# Shaping a minibinder against a DUF4276 family protein

The target was a DUF4276 family protein from a Thermoplasmata archaeon, or possibly one domain of it. Its binding site combined several strands, a neighbouring helix and a charged loop at the N terminus.

Target sequence: MERRPLFIFVEGEDDERFFSTVVVPLVRDRYTARIVKWRRMRKEKIENYLRSAEGMGAEYIFVADIDTSKSVREKKRKIKKEVRNIKMDRIAVVVREIESWYLAGLDKDAERELRIPHFERTDELTKEKFDSIMPERFAPRRDFMVEILKRFSVEVAERKNGSFREFMEKFVK

Starting binder, 69 residues: MTEKELVKKVDKFTEESTKEEIKDLIIAILESDLSIQKKKYILAILFMNLGPGGEKKAVDMNKYLEKKQ

Predicted starting complex, target first:
């Protein structure tokens, strides 16, 4: 079966780095994947991009943080109101922010090497907490994220973060 | 022309590209030795970059490619 086009819409550069490093290799056998950053795009442009992808028979995944929403379902409804042609079953919600998915992939040995606290779960972990634990030797923030991804384990991340596990089951397997 | 070369060309196009530049690039993609799915991938990027109206062109192009299968 020939690889089909897949467009992964992500908020920004940290999300792009995560998805290109962790997710794209896992779907490469089925898809030719391309990441589109949407944070700086107006909703009308996002709608046009989704229509163009669908018009060519391509698939997409639209990724967004849960932000202030009280549930994944509430977040998906909010996105649908803003991006009117989006298919809700193609929305992936990150709980809480992409930083929690980064840290979710680190086992105890990796946490020790990076000199960060141990986390059993990252579901409640915020960007602010991520910034507070970052060792000074890894400034800037991007360098720390790159070092995390060098040690990233998908299996560990599925145990530590529920939204990442759900993403893997729905869009990757 | 390779997939990588065609993608690079498509990435340079915007809403301000001329109709002739767009036509030439579409022809180059269609005449390439790439598979139909690879052509769809590159054309999807092109039509995204063209802005409003690209989606209608995408639908028409997809019908054309499906017919040629």
């Amino acid at each position: 079966m020939e690889r089909r086009p897949l467009f992964i819409f992500v908020e920004g550069e940290d999300d792009e780095r995560f998805f290109s490093t962790v997710v794209v290799p896992l779907v490469r056998d089925r898809y030719t994947a391309r990441i589109v950053k949407w944070r700086r795009m107006r909703k009308e442009k996002i709608e046009n991009y989704l229509r163009s992808a669908e018009g060519m028979g391509a698939e997409y995944i639209f990724v967004a943080d849960i932000d202030t929403s009280k549930s994944v379902r509430e977040k998906k409804r909010k996105i649908k109101k803003e991006v009117r042609n989006i298919k809700m079953d193609r929305i992936a919600v990150v709980v809480r922010e992409i930083e929690s998915w980064y840290l979710a992939g680190l086992d105890k040995d990796a946490e020790r090497e990076l000199r960060i606290p141990h986390f059993e779960r990252t579901d409640e972990l915020t960007k602010e907490k991520f910034d507070s634990i970052m060792p000074e030797r890894f400034a800037p923030r991007r360098d720390f994220m790159v070092e995390i991804l060098k040690r990233f384990s998908v299996e560990v991340a599925e145990r530590k973060n529920g939204s990442f596990r759900e993403f893997m089951e729905k869009f990757v397997k | 022309m390779t997939e990588k070369e065609l993608v690079k060309k498509v990435d340079k196009f915007t809403e301000e590209s001329t109709k002739e530049e767009i036509k030439d690039l579409i022809i180059a993609i269609l005449e390439s030795d790439l598979s139909i799915q690879k052509k769809k991938y590159i054309l999807a990027i092109l039509f995204m970059n063209l802005g409003p109206g690209g989606e209608k062109k995408a639908v028409d192009m997809n019908k054309y490619l499906e017919k040629k299968q």

Every structure here was modelled, and every binding effect was a prediction rather than a measurement.

The target's strands presented P5, F7, T32 and R34, while its helix presented N48, Y49, S52, A53, G55 and M56. The binder met this surface mainly with its third and fourth helices. Each trial mutated the best binder so far, called the reference, and was compared with it.

## The binder's third and fourth helices and the loop between them

Trial 1 changed K to R at position 40, M to R at position 48, E to P at position 55 and L to Q at position 65. Binder M48 had nestled against target F7, Y49 and A53, and binder E55 against target R51. Binder K40 had leaned on target M56, which L65 only grazed. The variant was predicted to bind far more weakly. It could not be placed reliably, perhaps because arginine brought a charge into a hydrophobic patch, although any of the mutations could have contributed.

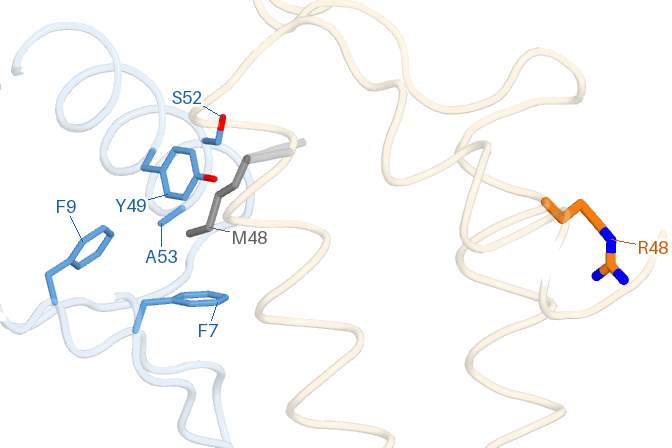
M to R at position 48, overlaid on the reference pose, with the old side chain gray, the new one orange and target F7, F9, Y49, S52 and A53 blue. Each close-up shows one of several predicted models, with close polar atoms joined by dashes; only those that persist from model to model count as bonds in the text.

Trial 2 combined K to D at position 38, K to Y at position 40, E to Q at position 55 and V to Q at position 59. Binder K38 had hydrogen bonded to target T32 near target R3, and the others had touched target M56, R51 and G55, respectively. The set was predicted to be severely damaging. No dependable pose emerged, leaving the cause unclear.

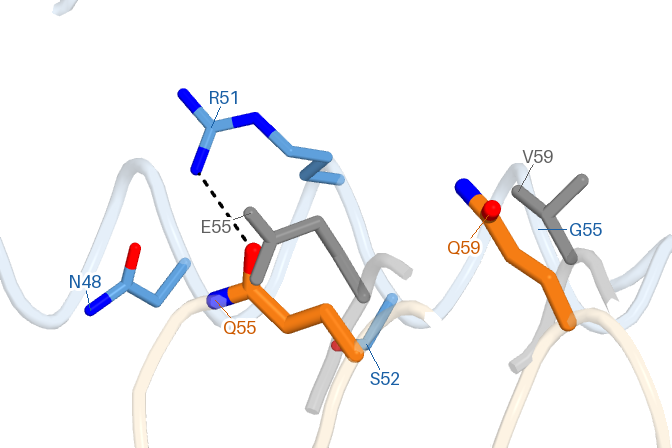
E to Q at position 55 and V to Q at position 59, with target N48, R51, S52 and G55.

In trial 3, the mutations were E to D at position 3 and E to G at position 55. Binder E3 had brushed target T32, and binder E55 had rested on target R51. The pair was predicted to be advantageous and became the reference. The new glycine's backbone hydrogen bonded to target N48 and S52, binder D3 made no lasting contact, and binder K38 no longer sat near the like charge of target R3. Glycine's flexibility probably let the loop approach the target helix.

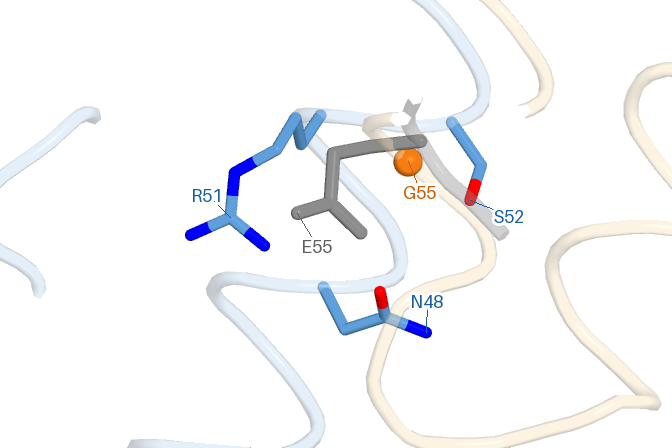
E to G at position 55, with target N48, R51 and S52.

Trial 4 paired L to F at position 25 with N to V at position 62. Binder L25, in the second helix, had no regular partner on the target, whereas N62 had lain against target G55 and M56. This was a poorer predicted binder. Binder V62 kept those contacts and F25 added none, so the contacts offered no explanation.

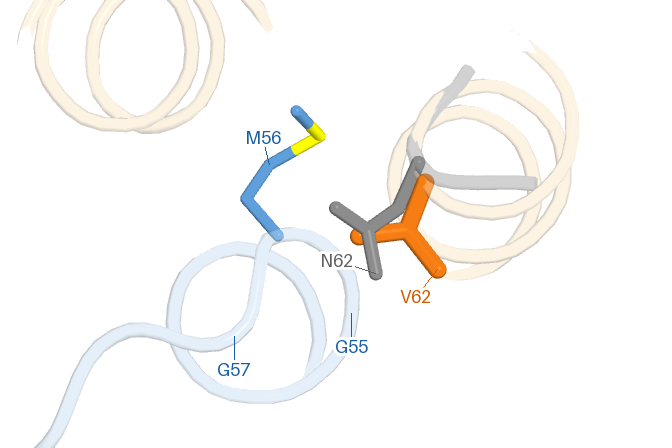
N to V at position 62, with target G55, M56 and G57.

Trial 5 introduced G to A at position 54 and M to I at position 61. Binder G54 had skimmed target N48 and S52, while binder M61 had pressed on target M56. Predicted to bind more tightly, this design became the reference. Binder I61 stayed on target M56, and A54 only grazed target N48. Elsewhere, binder F47 gained a backbone hydrogen bond to target N48 and binder K56 reached target R51, though binder A58 lost target S52. Both new residues were less flexible, which may have steadied the region.

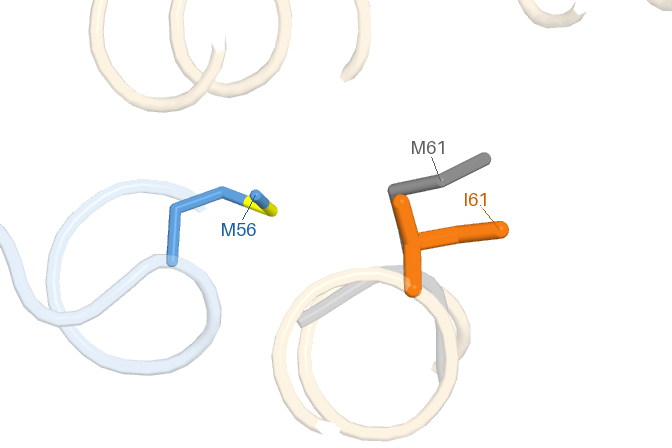
M to I at position 61, beside target M56.

## The target's hydrophobic face and its rim

Trial 6 changed M to R at position 48 and A to G at position 58. Besides contacting target F7, Y49 and A53, binder M48 now had a backbone hydrogen bond to target S52. Binder A58 had sat against target G55 and M56. The mutations were predicted to be very harmful, and no trustworthy pose remained. A buried charge and a helix loosened by glycine were both plausible causes.

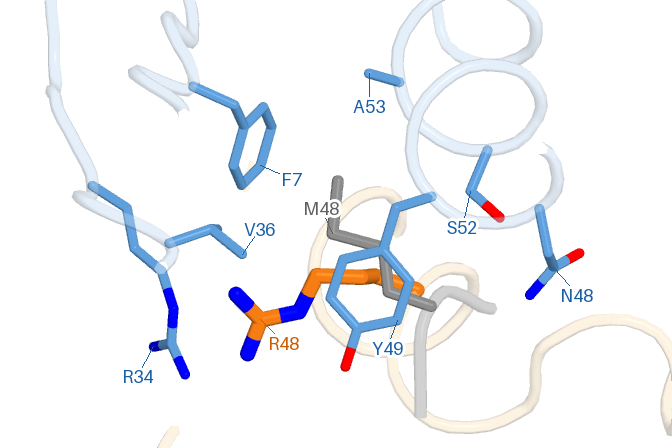
M to R at position 48, overlaid on the reference pose near target F7, Y49, S52 and A53.

Trial 7 brought Y to R at position 41 and F to Y at position 47. Binder Y41 had spread across target P5, F7, T32 and R34, and binder F47 had touched target M56 while its backbone bonded to target N48. A far poorer predicted binder resulted. Its placement was uncertain, but arginine would have replaced a broad aromatic surface with a positive charge beside target R34.

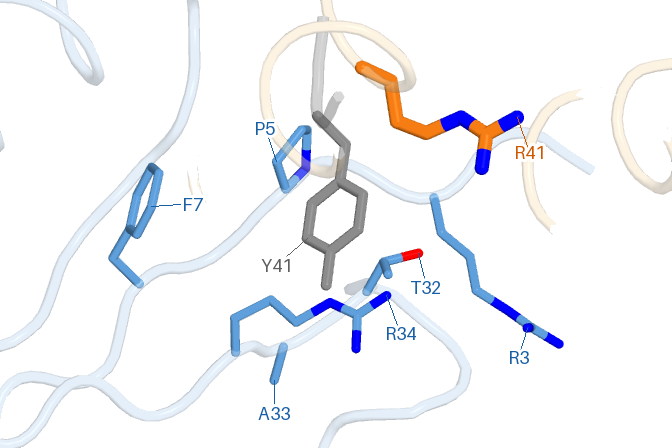
Y to R at position 41, with target P5, F7, T32 and R34.

In trial 8, D to S at position 11 accompanied K to R at position 40. Binder D11 had formed a salt bridge with target R34, and binder K40 had lain on target M56. The design was predicted to bind more weakly. Arginine retained the contact with target M56, but serine scarcely reached target R34, making the lost salt bridge the likelier cause.

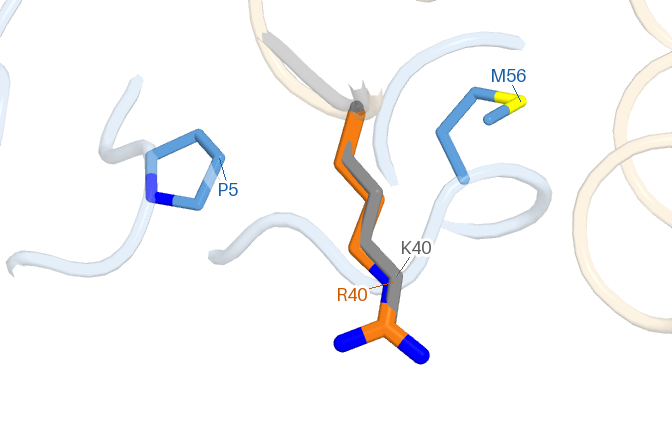
K to R at position 40, with target P5 and M56.

Trial 9 combined S to G at position 35, M to Q at position 48, P to A at position 52 and G to R at position 55. Binder S35 had hydrogen bonded to target E2, and binder M48 had covered target F7, Y49 and A53. Binder P52 had brushed target N48, to which binder G55 made a backbone hydrogen bond. Together the mutations were predicted to be highly damaging.

Binder Q48 still touched target F7 and Y49 but traded target A53 for S52. New backbone hydrogen bonds formed, including from binder Q48 and A52 to target N48, while those from binder positions 47, 51 and 55 disappeared. Binder G35 lost the bond to target E2, and binder R55 lay beside target R51. Charge repulsion and a more polar core may have outweighed the new bonds.

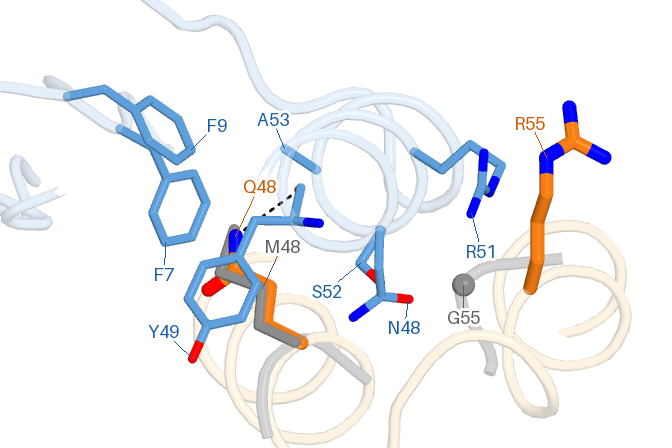
M to Q at position 48 and G to R at position 55, with target F7, N48, Y49, R51 and S52.

Trial 10 changed K to Q at position 40 and A to I at position 58. Both old residues had contacted target M56, and the alanine also met target G55. The variant was predicted to bind much more weakly. It had no reliable pose, possibly because isoleucine was too bulky where the binder and target helices met.

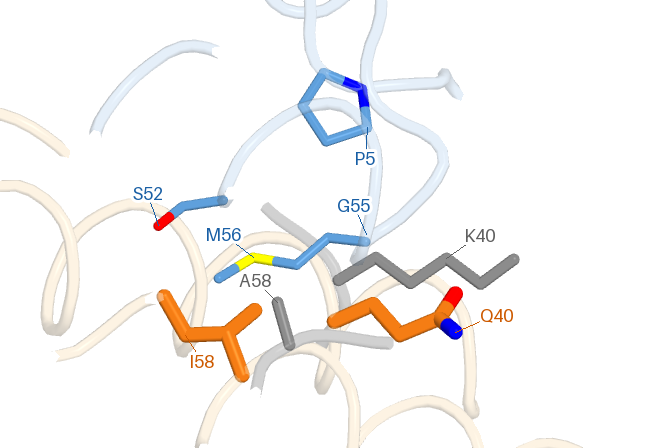
A to I at position 58 and K to Q at position 40, with target P5, S52, G55 and M56.

## The loops at the edges of the interface

Trial 11 comprised L to F at position 25, L to G at position 50, A to S at position 54 and K to I at position 56. Neither leucine had made lasting target contact, while binder A54 had grazed target N48 and binder K56 had rested on target R51. The combination was predicted to be helpful, and all of it passed into the reference.

None of the new residues touched the target consistently. Binder F47 gained a backbone hydrogen bond to target S52, while binder G51 and G55 lost theirs to target N48. The benefit was probably indirect, perhaps from reshaping the end of the third helix, and no single mutation could be credited.

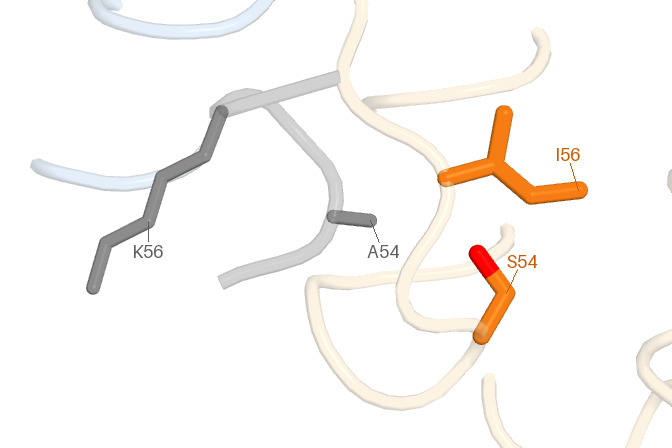
K to I at position 56 and A to S at position 54, with the old binder overlaid on the new pose and no target residue near enough to draw.

Trial 12 paired Q to E at position 37 with N to E at position 62. Binder Q37 had lain along target E2, R3 and R4, and binder N62 against target M56. This was a much poorer predicted binder. Binder E37 faced the like charge of target E2, binder E62 shifted to target G55, and the backbone bonds from binder F47 to target N48 and binder M48 to target S52 vanished. Repulsion at one edge and altered packing at the other may have unsettled the centre.

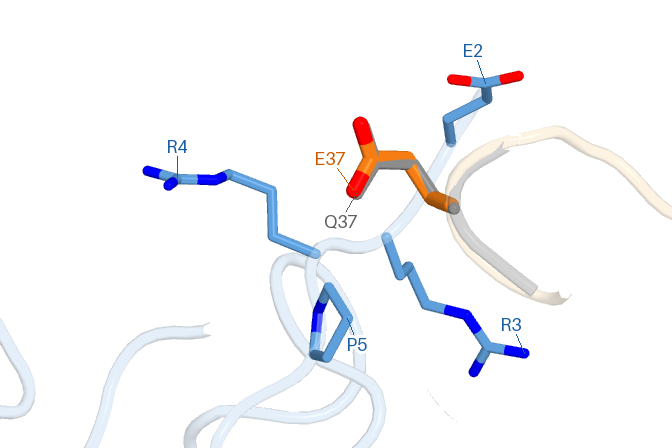
Q to E at position 37, with target E2, R3, R4 and P5.

## Along the binder's third helix

Trial 13 changed Y to R at position 41 and F to N at position 47. Binder Y41 had covered target P5, F7, T32 and R34. Binder F47 had pressed on target M56, with backbone bonds to target N48 and S52. The pair was predicted to be severely harmful. No credible pose was found, plausibly because polar side chains could not replace the packing of the aromatic rings.

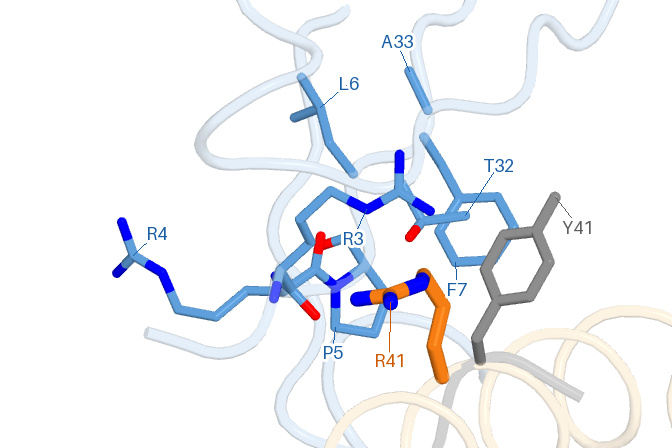
Y to R at position 41, overlaid on the reference pose near target R3, P5, F7 and T32.

In trial 14, I to G at position 45 came with N to E at position 62. Binder I45 had sat on target F7 and R34, and binder N62 on target M56. The design was predicted to bind far more weakly, and its position was unresolved. Glycine probably left a gap over target F7 and weakened the helix, though the glutamate may have shared the blame.

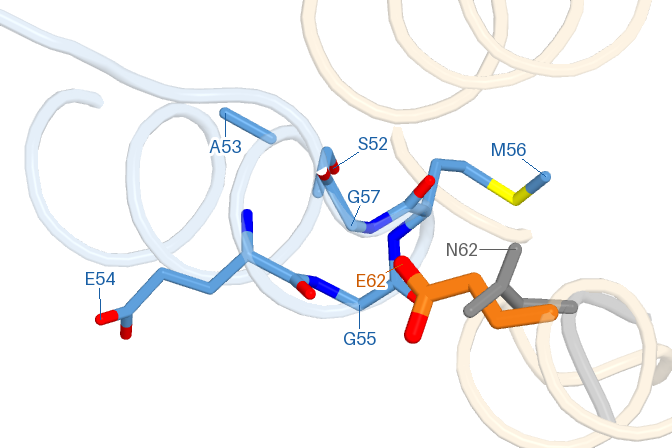
N to E at position 62, overlaid on the reference pose near target G55, M56 and G57.

Trial 15 introduced I to N at position 36 and N to Y at position 49, where the old residues had only brushed target E2 and Y49, respectively. These mutations were predicted to be damaging. The new tyrosine hydrogen bonded to target R34 and met target Y49, and binder M48 gained contacts with target N48 and S52, but binder F47 lost its bond to target N48. These mixed changes did not clearly explain the result.

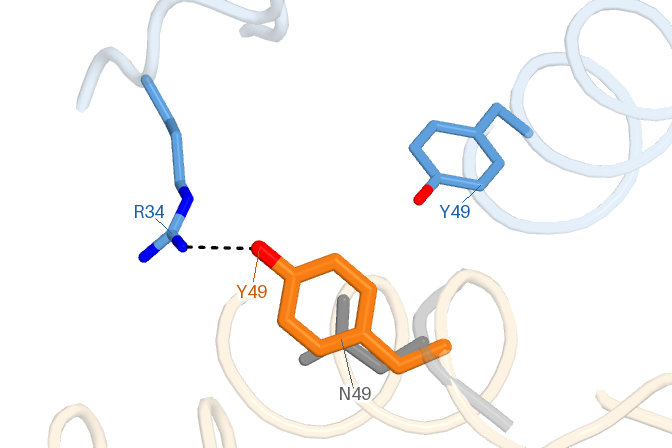
N to Y at position 49 of the binder, with target R34 and Y49.

Trial 16 combined F to Y at position 47 with N to Q at position 62. Both old residues had touched target M56, and binder F47 also had backbone bonds to target N48 and S52. The outcome was a far poorer predicted binder. Binder Y47 lay on target S52 and M56 without the bond to target N48, binder Q62 spread over target G55, M56 and G57, and binder K40 left target M56. The slightly larger side chains may have disturbed a close fit.

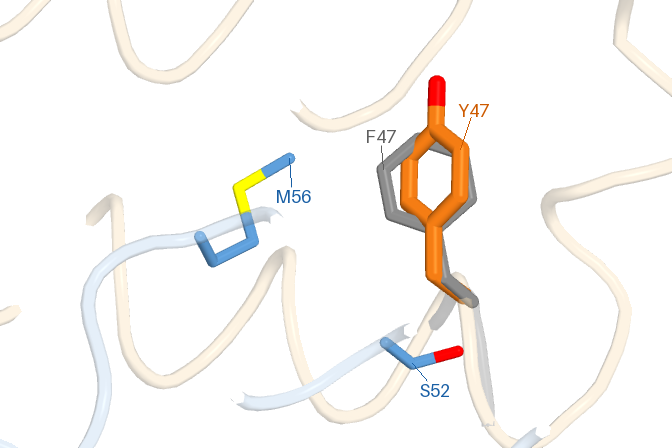
F to Y at position 47, with target S52 and M56.

Trial 17 changed L to E at position 43 and M to D at position 48. Binder L43 had flanked target M56, and binder M48 had covered target F7, Y49 and A53. This pair was predicted to be very damaging. No reliable pose survived, probably because carboxylates are costly to bury against nonpolar side chains.

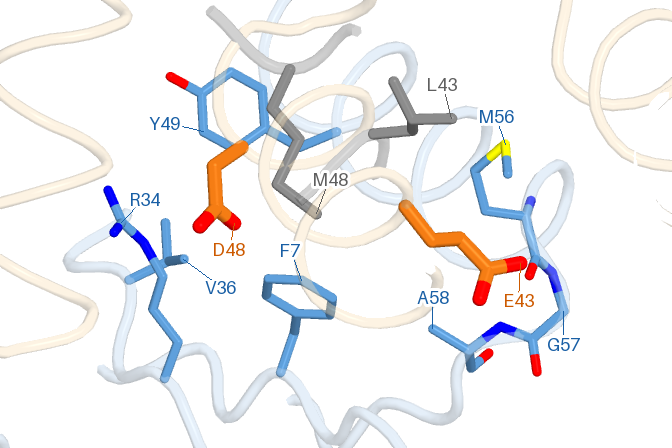
M to D at position 48 and L to E at position 43, overlaid on the reference pose near target F7, Y49 and M56.

## The interface as a whole

The best design came from trial 11 and was a far better predicted binder than the start. It carried the mutations of trials 3, 5 and 11, leaving the binder with D3, F25, G50, S54, G55, I56 and I61.

Final binder: MTDKELVKKVDKFTEESTKEEIKDFIIAILESDLSIQKKKYILAILFMNGGPGSGIKAVDINKYLEKKQ

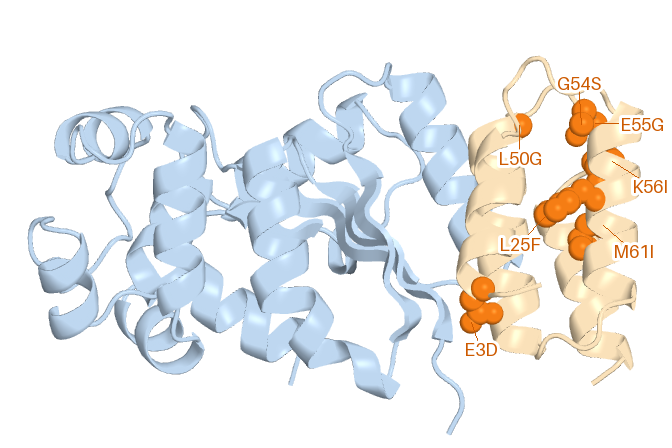
The final complex, with the target pale blue, the binder pale orange and side chains that differ from the start as orange spheres.

The predictions favored a largely hydrophobic binder face over target F7: aromatic Y41, small A44, and nonpolar I45 and M48. Around target M56, they favored binder L43, F47 and I61 with a small A58, bordered by K40 and N62. The favored polar contacts were binder D11's salt bridge to target R34, S35's hydrogen bond to target E2, and F47's backbone bonds to target N48 and S52, with neutral Q37 along the target's N terminus. Because mutations always came in groups, these preferences remained inferences.

The predicted gains kept the contacting side chains of the third helix intact, and each included a change in the loop after it, such as glycine at position 55. The predictions favored avoiding charged or polar replacements in the hydrophobic centre, extra bulk at binder positions 47, 58 and 62, glycine at positions 45 and 58, an acid beside target E2, and arginine at position 55 beside target R51.